# Nanobody contacts on a RidA family protein

The target was a RidA family protein from Enterococcaceae.

Target sequence: MGVNNLPYERYRAAGNLIFVSGQLPIDPETGEICSENISEQTNQIMHNISEVLDELNLTMDDVVKTTCFLTDIKDFELFNQAYSKHFGKRFPARSAYQVAALLKGALVEIEWVLSTK

Starting nanobody, numbered sequentially along the chain: QVKLEESGGGLVQAGRSLRLSCAASEHDPNIEVLGWFRQAPGKERESVAVIFYDSGSTSYADSVKGRFTISRDNAKKTLYLQMNSLKPEDTAVYYCAAIYSTPNRYKSWGQGTQVTVSS

The predicted pose of the binder on its target:
């Protein structure tokens, strides 16, 4: 896959804020959704964003906002248990709600805003 | 694809300073981040310092905060790493990188420059 042949960027910076494209629970080794389990999908998303954070010398404490898209709001409790384990000192601001569908049949997608300050 | 060439490495005593330079062949509007990475013997390559291309915001690995400063000169298309208070554990091959904002996280790398810090 070559650079610049998709109609979006992985992230864009505006001042001290970094807007990251929504992260799907894609296993980077297979290119497919990692499982049919909401907790495992949530953990995969957290792994995927950690790669971006490590590259930029940032941590989960630098996440200021998440927007969490679920295909079934009944998954919220299990999603929330998996999600919360990945944050340290402070949680980001958050929106979470149900959507009709996500790409590749994912159960969850998370959009991220990071801050370099 | 931007081409990157590092310079300024060498042997230096602990406590001293060194400045690395990275010349870029051209401007590329798809570059989001410029950075310095390093690889010590037997270890994986790690991010040391990054600078965001448009905003100039920087971030540093905890191990180098307060000692290293990343900067750039847009007119000269050159990225710098000022390394002060060098320690033996800073010994590594240092690589300049241009990180593209594409979904596949493509990076263009320089060839690397050796920094050796003696006690």
């Amino acid at each position: 896959m070559g650079v610049n042949n998709l109609p979006y960027e992985r992230y864009r910076a505006a001042g001290n804020l970094i807007f990251v494209s929504g992260q799907l629970p894609i296993d980077p080794e297979t290119g497919e959704i990692c499982s049919e389990n909401i907790s495992e999908q949530t953990n995969q998303i957290m792994h995927n964003i950690s790669e971006v954070l490590d590259e930029l010398n940032l941590t989960m404490d630098d996440v200021v906002k998440t927007t969490c898209f679920l295909t079934d709001i009944k998954d919220f409790e299990l999603f929330n248990q998996a999600y919360s384990k990945h944050f340290g000192k402070r949680f980001p601001a958050r929106s979470a709600y149900q959507v009709a569908a996500l790409l590749k049949g994912a159960l969850v997608e998370i959009e991220w805003v990071l801050s370099t300050k | 694809q931007v081409k990157l060439e590092e310079s300024g490495g060498g042997l230096v005593q602990a406590g001293r300073s060194l400045r690395l330079s990275c010349a870029a062949s051209e401007h590329d509007p798809n570059i989001e981040v410029l950075g310095w990475f390093r690889q010590a013997p037997g270890k994986e390559r790690e991010s040391v310092a990054v600078i965001f291309y448009d905003s100039g915001s920087t971030s540093y690995a905890d191990s180098v905060k307060g000692r290293f400063t990343i900067s750039r000169d847009n007119a000269k298309k050159t990225l710098y790493l000022q390394m002060n208070s060098l320690k033996p554990e800073d010994t590594a091959v240092y690589y300049c990188a241009a990180i593209y904002s594409t979904p596949n996280r493509y990076k263009s790398w320089g060839q690397g420059t050796q920094v050796t810090v003696s006690s």

All structures and binding effects described here were computed, and none was measured.

## CDR3 and the target's N-terminal loop

Trial 1 changed proline 103 to tyrosine in CDR3, where the proline lay against target Leu6 and Tyr8. The binder bearing this mutation was predicted to perform like the running best, so the starting design stayed. Tyrosine reached the same residues, but binder Arg105 lost a salt bridge to target Glu51. The larger ring apparently fitted without adding much.

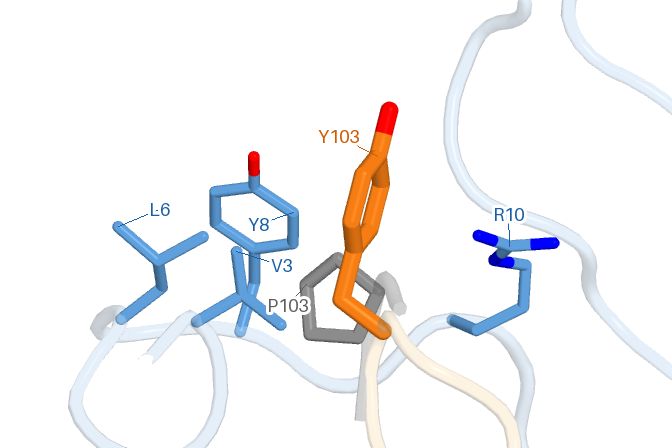
Proline 103 to tyrosine beside target Leu6 and Tyr8, with the old side chain gray, the new one orange and target residues blue. These views use one predicted model apiece and draw its polar contacts as dashes; the text counts only contacts that most of the models share.

## CDR2, the target's strands and neighboring contacts

Trial 2 changed serine 55 to valine in CDR2. The serine only grazed target Gly15. The variant was predicted to gain affinity and became the running best. Valine settled against target Ala13, and framework Ser47 drew closer to target Glu55. A small branched hydrocarbon probably covered the alanine's methyl group better than a hydroxyl could.

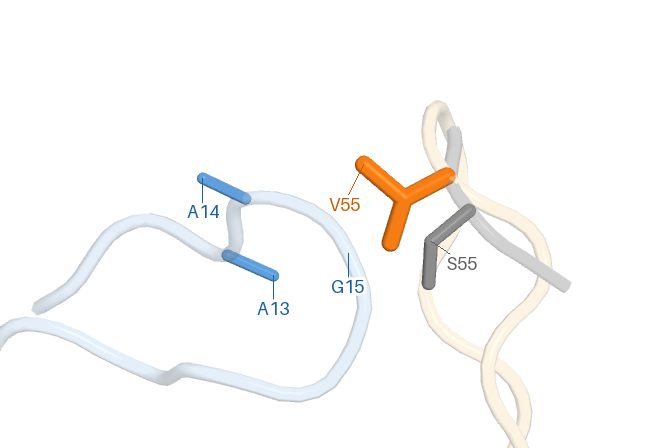
Serine 55 to valine near target Ala13, Ala14 and Gly15.

Trial 3 changed phenylalanine 52 to leucine. This CDR2 ring rested on target Tyr11, Ala13, Ile18 and Leu56, a hydrophobic patch spanning strands and a helix. Versus the running best, the variant was probably a far weaker binder and was dropped. It could not be placed reliably on the target. Leucine kept the nonpolar character, so the ring's size or flat shape likely mattered.

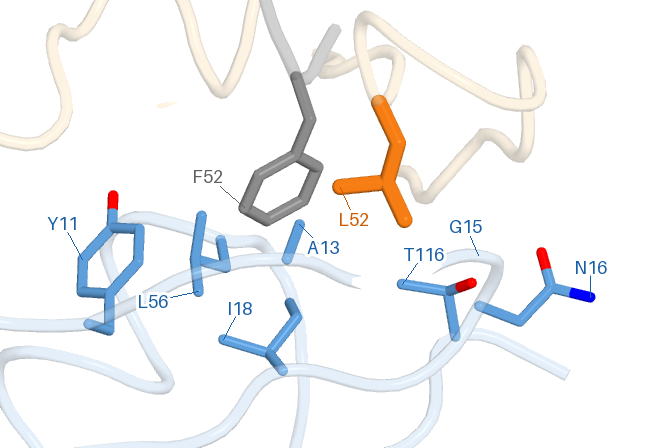
Phenylalanine 52 to leucine among target Tyr11, Ala13, Ile18 and Leu56.

Trial 4 combined serine 57 to leucine in CDR2 with isoleucine 99 to arginine and arginine 105 to histidine in CDR3. Ser57 hydrogen-bonded to the backbone of target Gly15, and Ile99 touched target Glu55. Arg105 formed a salt bridge with that glutamate and lay against target Arg10, Tyr11 and Val52. With these mutations, predicted affinity decreased sharply, and none was kept. No dependable complex emerged, and the effects of removing polar contacts and adding bulk could not be separated.

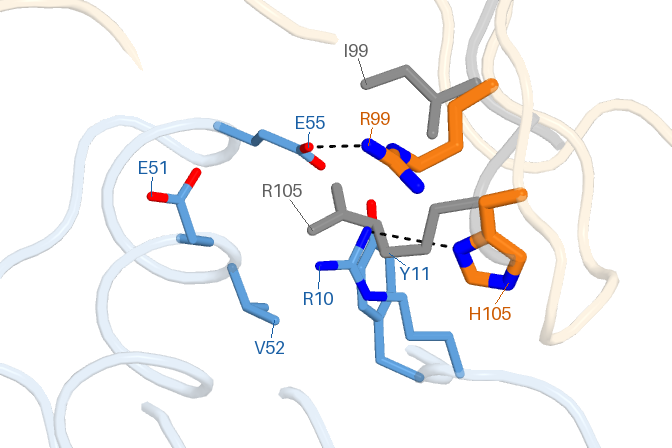
Isoleucine 99 to arginine and arginine 105 to histidine near target Arg10, Tyr11 and Glu55.

Trial 5 evaluated phenylalanine 52 to glutamate, replacing the ring that covered target Tyr11, Ala13, Ile18 and Leu56. The result was a far looser predicted binder than the running best and was discarded. Its placement was uncertain. Burying a carboxylate among nonpolar side chains would be costly, on top of losing the ring.

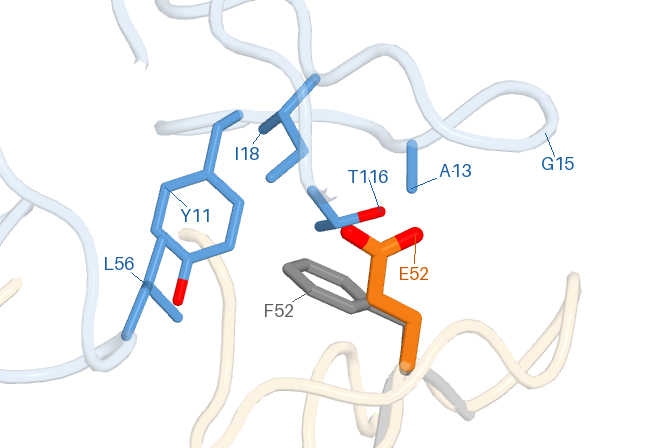
Phenylalanine 52 to glutamate, with the variant laid onto the earlier design's pose, near target Ala13, Ile18 and Leu56.

Trial 6 made three mutations: glutamate 32 to tyrosine, valine 50 to leucine and arginine 105 to tyrosine. Glu32, in CDR1, touched target Tyr11 and Arg12 and hydrogen-bonded to the Ala13 backbone. Val50, in CDR2, met target Leu56, while Arg105 paired with target Glu55. Computed affinity fell far below that of the running best, which stayed. The model found no convincing arrangement. Losing charged side chains or crowding the interface could each have contributed.

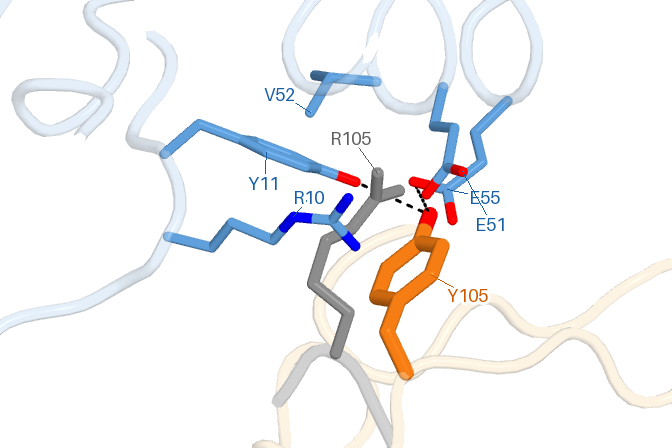
Arginine 105 to tyrosine near target Arg10, Tyr11, Val52 and Glu55.

## Target Arg10 and the helix end

Trial 7 changed arginine 105 to aspartate. The arginine had its salt bridge to target Glu55 but also sat close to the like charge of target Arg10. The binder bearing aspartate outperformed the running best in the prediction and replaced it. Asp105 formed a salt bridge with Arg10, although it now lay near the negative Glu55. With the loop in this position, complementing Arg10 seemed to be worth more than pairing with Glu55.

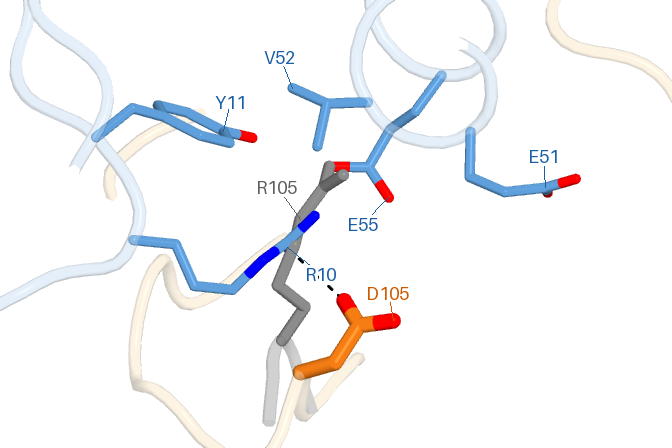
Arginine 105 to aspartate near target Arg10 and Glu55.

Trial 8 combined valine 50 to leucine, serine 59 to threonine and proline 103 to leucine. In CDR2, Val50 touched target Leu56 and Ser59 hydrogen-bonded to its backbone, while Pro103 met target Leu6 and Tyr8. The variant was expected to lose affinity and was set aside. Those contacts survived, and Thr59 also reached target Asn57 and Thr116, though binder Thr102 left target Asn4. The contacts did not clearly explain the decline.

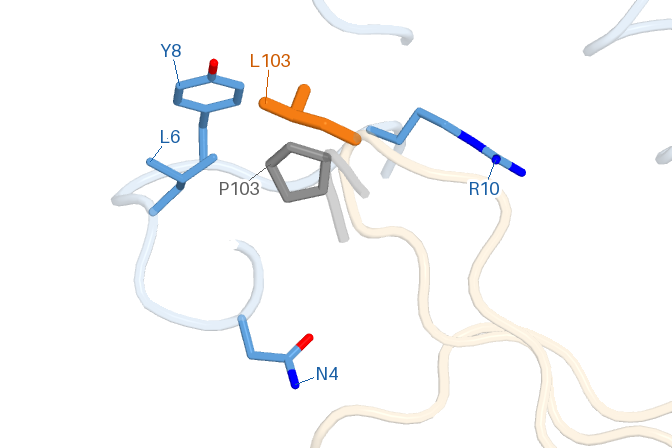
Proline 103 to leucine near target Asn4, Leu6 and Tyr8.

Trial 9 changed serine 59 to alanine, removing the hydroxyl that bonded to the backbone of target Leu56. Versus the running best, this was probably an equally good binder, and serine was retained. Ala59 used its own backbone to hydrogen-bond with target Asn57, while binder Val55 slipped off target Ala14. The hydroxyl appeared dispensable, perhaps because the main chain could compensate.

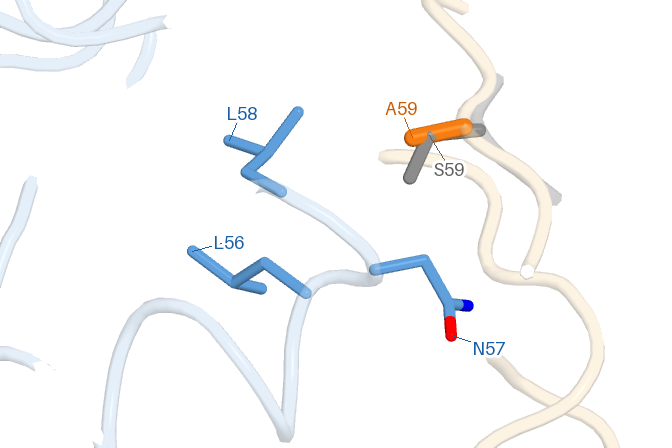
Serine 59 to alanine beside target Leu56, Asn57 and Leu58.

## The patch at target Ala13, Ile18 and Leu56

Trial 10 changed phenylalanine 52 to tyrosine. In the running best, the ring contacted target Ala13, Ile18 and Leu56. With this mutation, predicted affinity dropped steeply, so phenylalanine stayed. The variant had no trustworthy binding mode. Aromaticity alone seemed insufficient, and the added hydroxyl may have lacked either room or a hydrogen-bond partner.

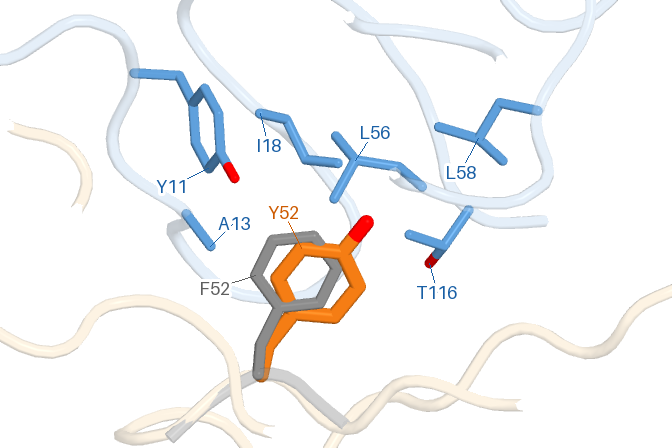
Phenylalanine 52 to tyrosine near target Ala13, Ile18, Leu56 and Leu58.

Trial 11 evaluated phenylalanine 52 to glycine, removing the whole side chain from the same patch. The resulting binder was modelled as much looser than the running best and was not kept. No reliable complex was found. Glycine would leave the patch uncovered and might also make CDR2 more flexible.

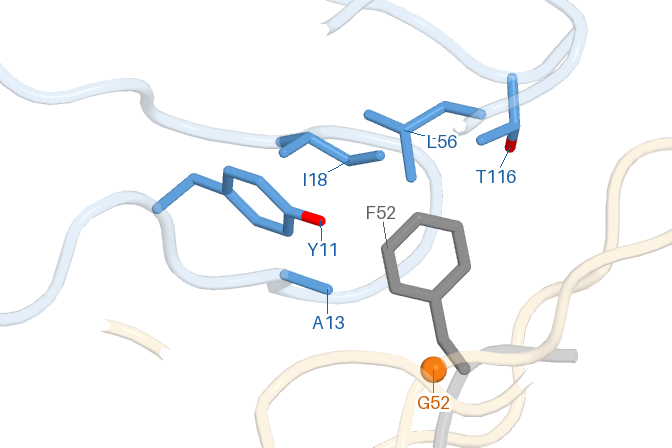
Phenylalanine 52 to glycine near target Ala13, Ile18 and Leu56.

Trial 12 combined phenylalanine 52 to tyrosine, serine 57 to phenylalanine and serine 101 to leucine. Phe52 covered the patch, and Ser57 bonded to the backbone of target Gly15. Ser101, in CDR3, hydrogen-bonded to target Glu9 and the backbones of Arg10 and Tyr11. Predicted affinity decreased greatly relative to the running best, and the set was dropped. Its position on the target was unresolved. Tyr52 alone had done comparable damage, so little could be inferred about either serine.

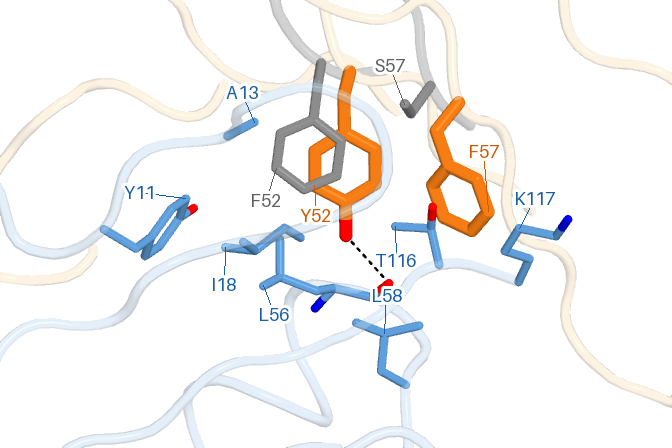
Phenylalanine 52 to tyrosine and serine 57 to phenylalanine near target Ala13, Ile18, Leu56 and Thr116.

## CDR3 along target Met1 to Arg10

Trial 13 combined proline 29 to serine, threonine 102 to asparagine and aspartate 105 to arginine. Pro29, in CDR1, had no persistent target contact. Thr102, in CDR3, touched target Val3 and Asn4, and Asp105 paired with target Arg10. The binder bearing all three was predicted to outperform the running best and took its place.

Ser29 stayed clear of the target. Asn102 lay against target Asn5 and hydrogen-bonded to Glu9 and the backbones of Leu6 and Tyr8. The restored Arg105 now met target Met1 and Asn5 instead of Arg10, which may explain why its charge was acceptable again. The backbones of binder Tyr100 and Ser101 gained bonds to target Arg10, while Ser57 lost its bond to target Gly15. The polar network was a plausible source of the gain, but no mutation was isolated.

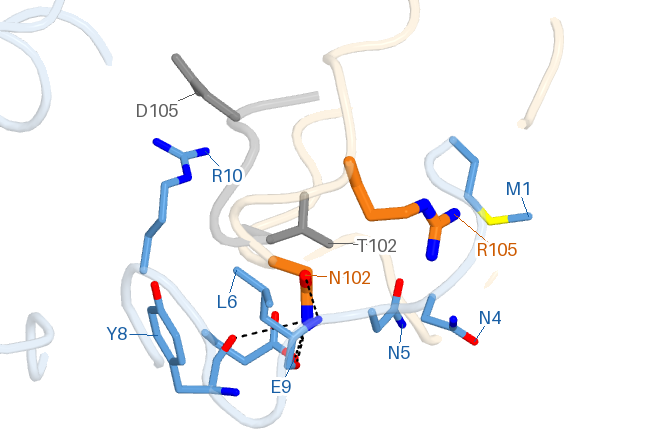
Threonine 102 to asparagine and aspartate 105 to arginine along target Met1, Asn5, Leu6, Tyr8, Glu9 and Arg10.

Trial 14 changed asparagine 104 to proline in CDR3. The asparagine hydrogen-bonded to the backbone of target Asn4 and touched Leu6. The variant was predicted to lose affinity and was not carried forward. Proline contacted target Leu6 and Arg10 but could not make the Asn4 bond. The new backbone bonds to Arg10 vanished, as did a salt bridge between binder Glu32 and target Arg12. The rigid ring may have reshaped the loop.

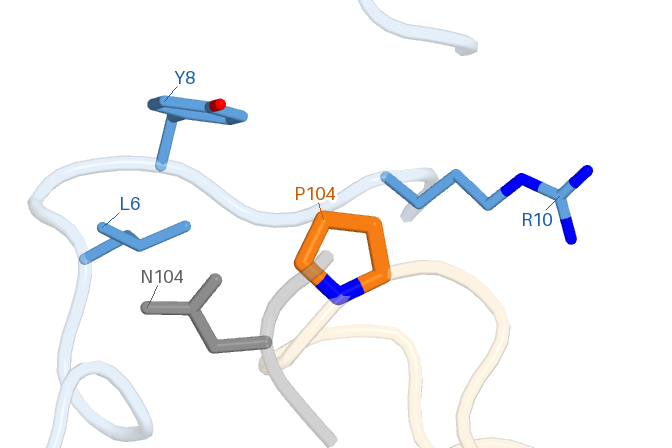
Asparagine 104 to proline near target Leu6, Tyr8 and Arg10, with the old binder laid onto the new pose.

## The strand from target Tyr11 to Ala14

Trial 15 changed valine 55 to serine, restoring the starting residue. Valine now spanned target Ala13, Ala14 and Gly15. Versus the running best, the variant was probably much the weaker binder, and valine stayed. Serine only brushed Gly15, while binder Glu32 lost its salt bridge and Ser101 lost bonds to target Arg10 and Tyr11. Together with trial 2, this suggested that nonpolar contact here helped seat the wider interface.

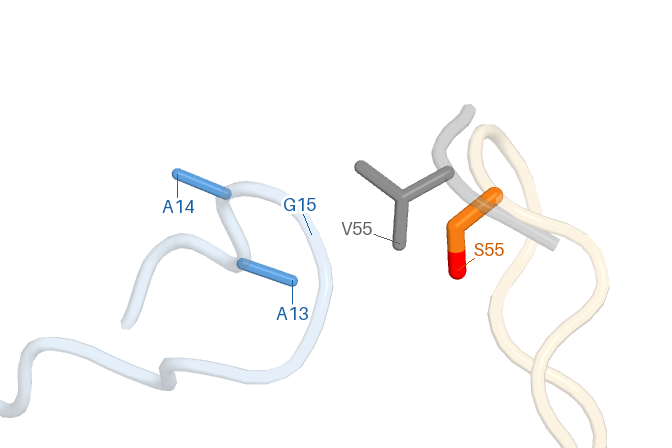
Valine 55 to serine beside target Ala13, Ala14 and Gly15.

Trial 16 changed phenylalanine 52 to valine, where the ring still met target Ala13, Ile18 and Leu56. With this mutation, computed affinity decreased heavily, and the running best stood. The variant could not be docked with confidence. Like leucine, valine was probably too small to span the patch.

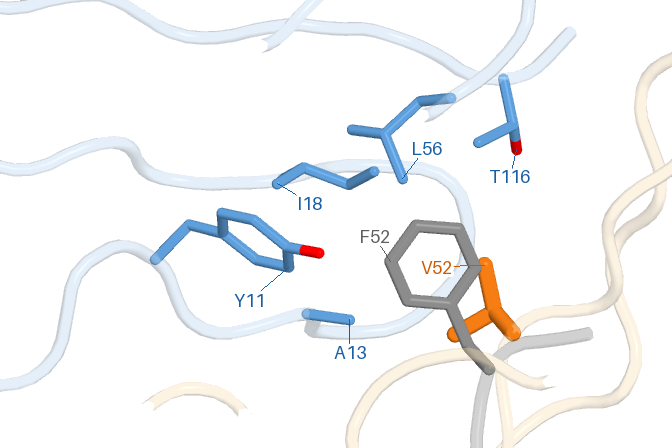
Phenylalanine 52 to valine near target Ala13, Ile18 and Leu56.

Trial 17 evaluated glutamate 32 to isoleucine. The glutamate lay along target Tyr11 and Arg12, formed a salt bridge with Arg12 and hydrogen-bonded to the Ala13 backbone. The result was a far looser predicted binder than the running best and was discarded. Isoleucine kept only the Tyr11 contact, and backbone bonds from CDR3 to target Arg10 were lost. This site seemed to need the carboxylate as well as the packing.

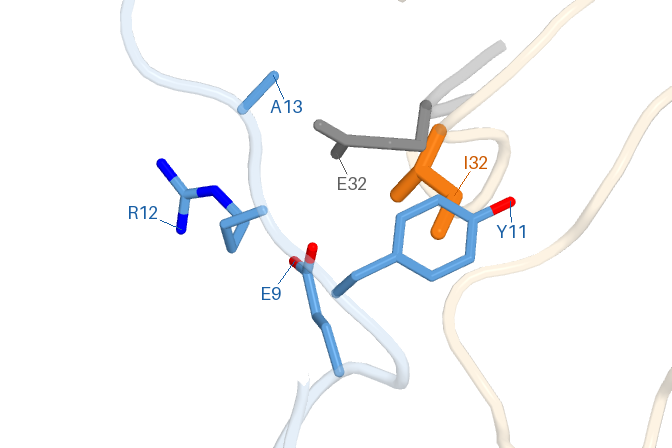
Glutamate 32 to isoleucine near target Tyr11, Arg12 and Ala13.

## Position 102 and the target's loop backbone

Trial 18 changed asparagine 102 to leucine. The asparagine touched target Asn5 and hydrogen-bonded to Leu6, Tyr8 and Glu9. Predicted affinity decreased markedly against the running best, so asparagine stayed. Leucine merely leaned on target Asn4. Binder Glu32 left target Arg12 and sat near the like-charged Glu9, while binder Arg105 approached target Arg10. Since leucine resembles asparagine in size, the amide's hydrogen bonds probably held this region in register.

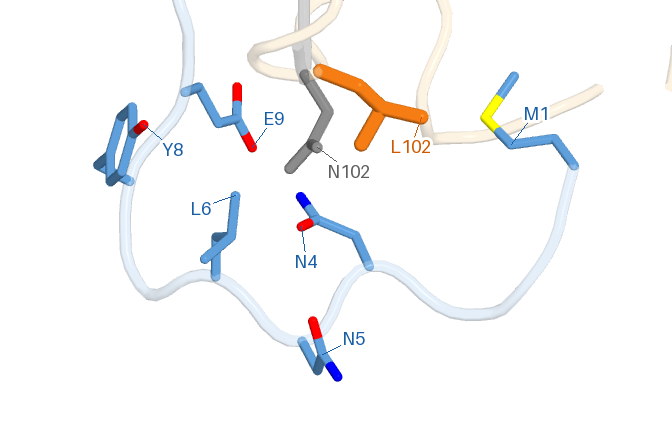
Asparagine 102 to leucine near target Asn4, Asn5, Leu6, Tyr8 and Glu9.

Trial 19 combined valine 55 to serine, asparagine 102 to threonine and tyrosine 106 to lysine. Val55 covered target Ala13 to Gly15, Asn102 bonded along the target's N-terminal loop, and Tyr106, in CDR3, had no lasting contact. The binder bearing these mutations was predicted to underperform the running best by a wide margin and was dropped. Ser55 touched only Gly15, Thr102 kept only a main-chain bond to target Glu9, and Lys106 made no stable contact. Ser55 alone had been very costly, so the other mutations could not be judged.

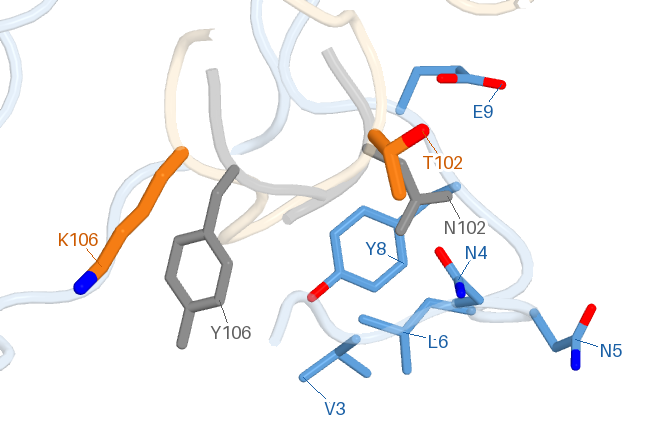
Asparagine 102 to threonine and tyrosine 106 to lysine, with target Asn4, Asn5, Leu6, Tyr8 and Glu9.

## The whole interface

The best design overall came from trial 13. It differed from the start by proline 29 to serine, serine 55 to valine and threonine 102 to asparagine. Its interface was modelled with confidence, and it was predicted to bind far better than the starting nanobody.

Final sequence: QVKLEESGGGLVQAGRSLRLSCAASEHDSNIEVLGWFRQAPGKERESVAVIFYDVGSTSYADSVKGRFTISRDNAKKTLYLQMNSLKPEDTAVYYCAAIYSNPNRYKSWGQGTQVTVSS

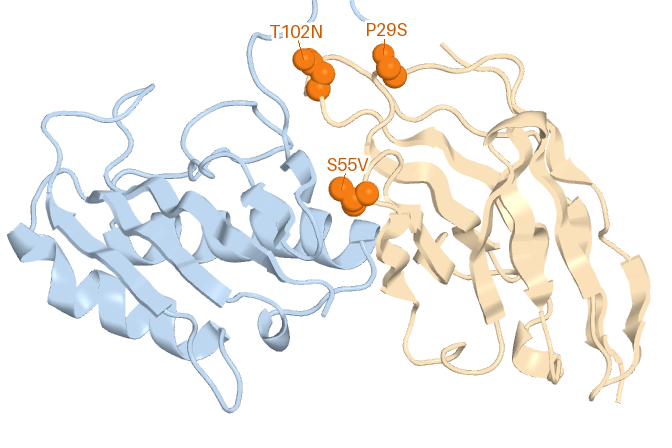
The final complex, with the target pale blue, the binder pale orange and side chains that differ from the start as orange spheres.

The predictions favored nonpolar cover from CDR2: phenylalanine at binder position 52 over target Ala13, Ile18 and Leu56, and valine at 55 over target Ala13 to Gly15. Elsewhere they favored polar matching, with glutamate at 32 facing target Arg12 and the Ala13 backbone, and asparagine at 102 and 104 bonding to the backbone of the target's N-terminal loop. Binder Ser101, Ile99 and Lys107 also contacted the target but were never tested alone.

Alanine at 59 and tyrosine at 103 were tolerated without predicted benefit. The preferred charge at 105 appeared to depend on loop position, with aspartate suiting a place beside target Arg10 and arginine acceptable when directed toward Met1 and Asn5. The predictions argued against every tested replacement of Phe52, even tyrosine, and against serine at 55, proline at 104 and hydrophobic substitutes for Glu32 or Asn102.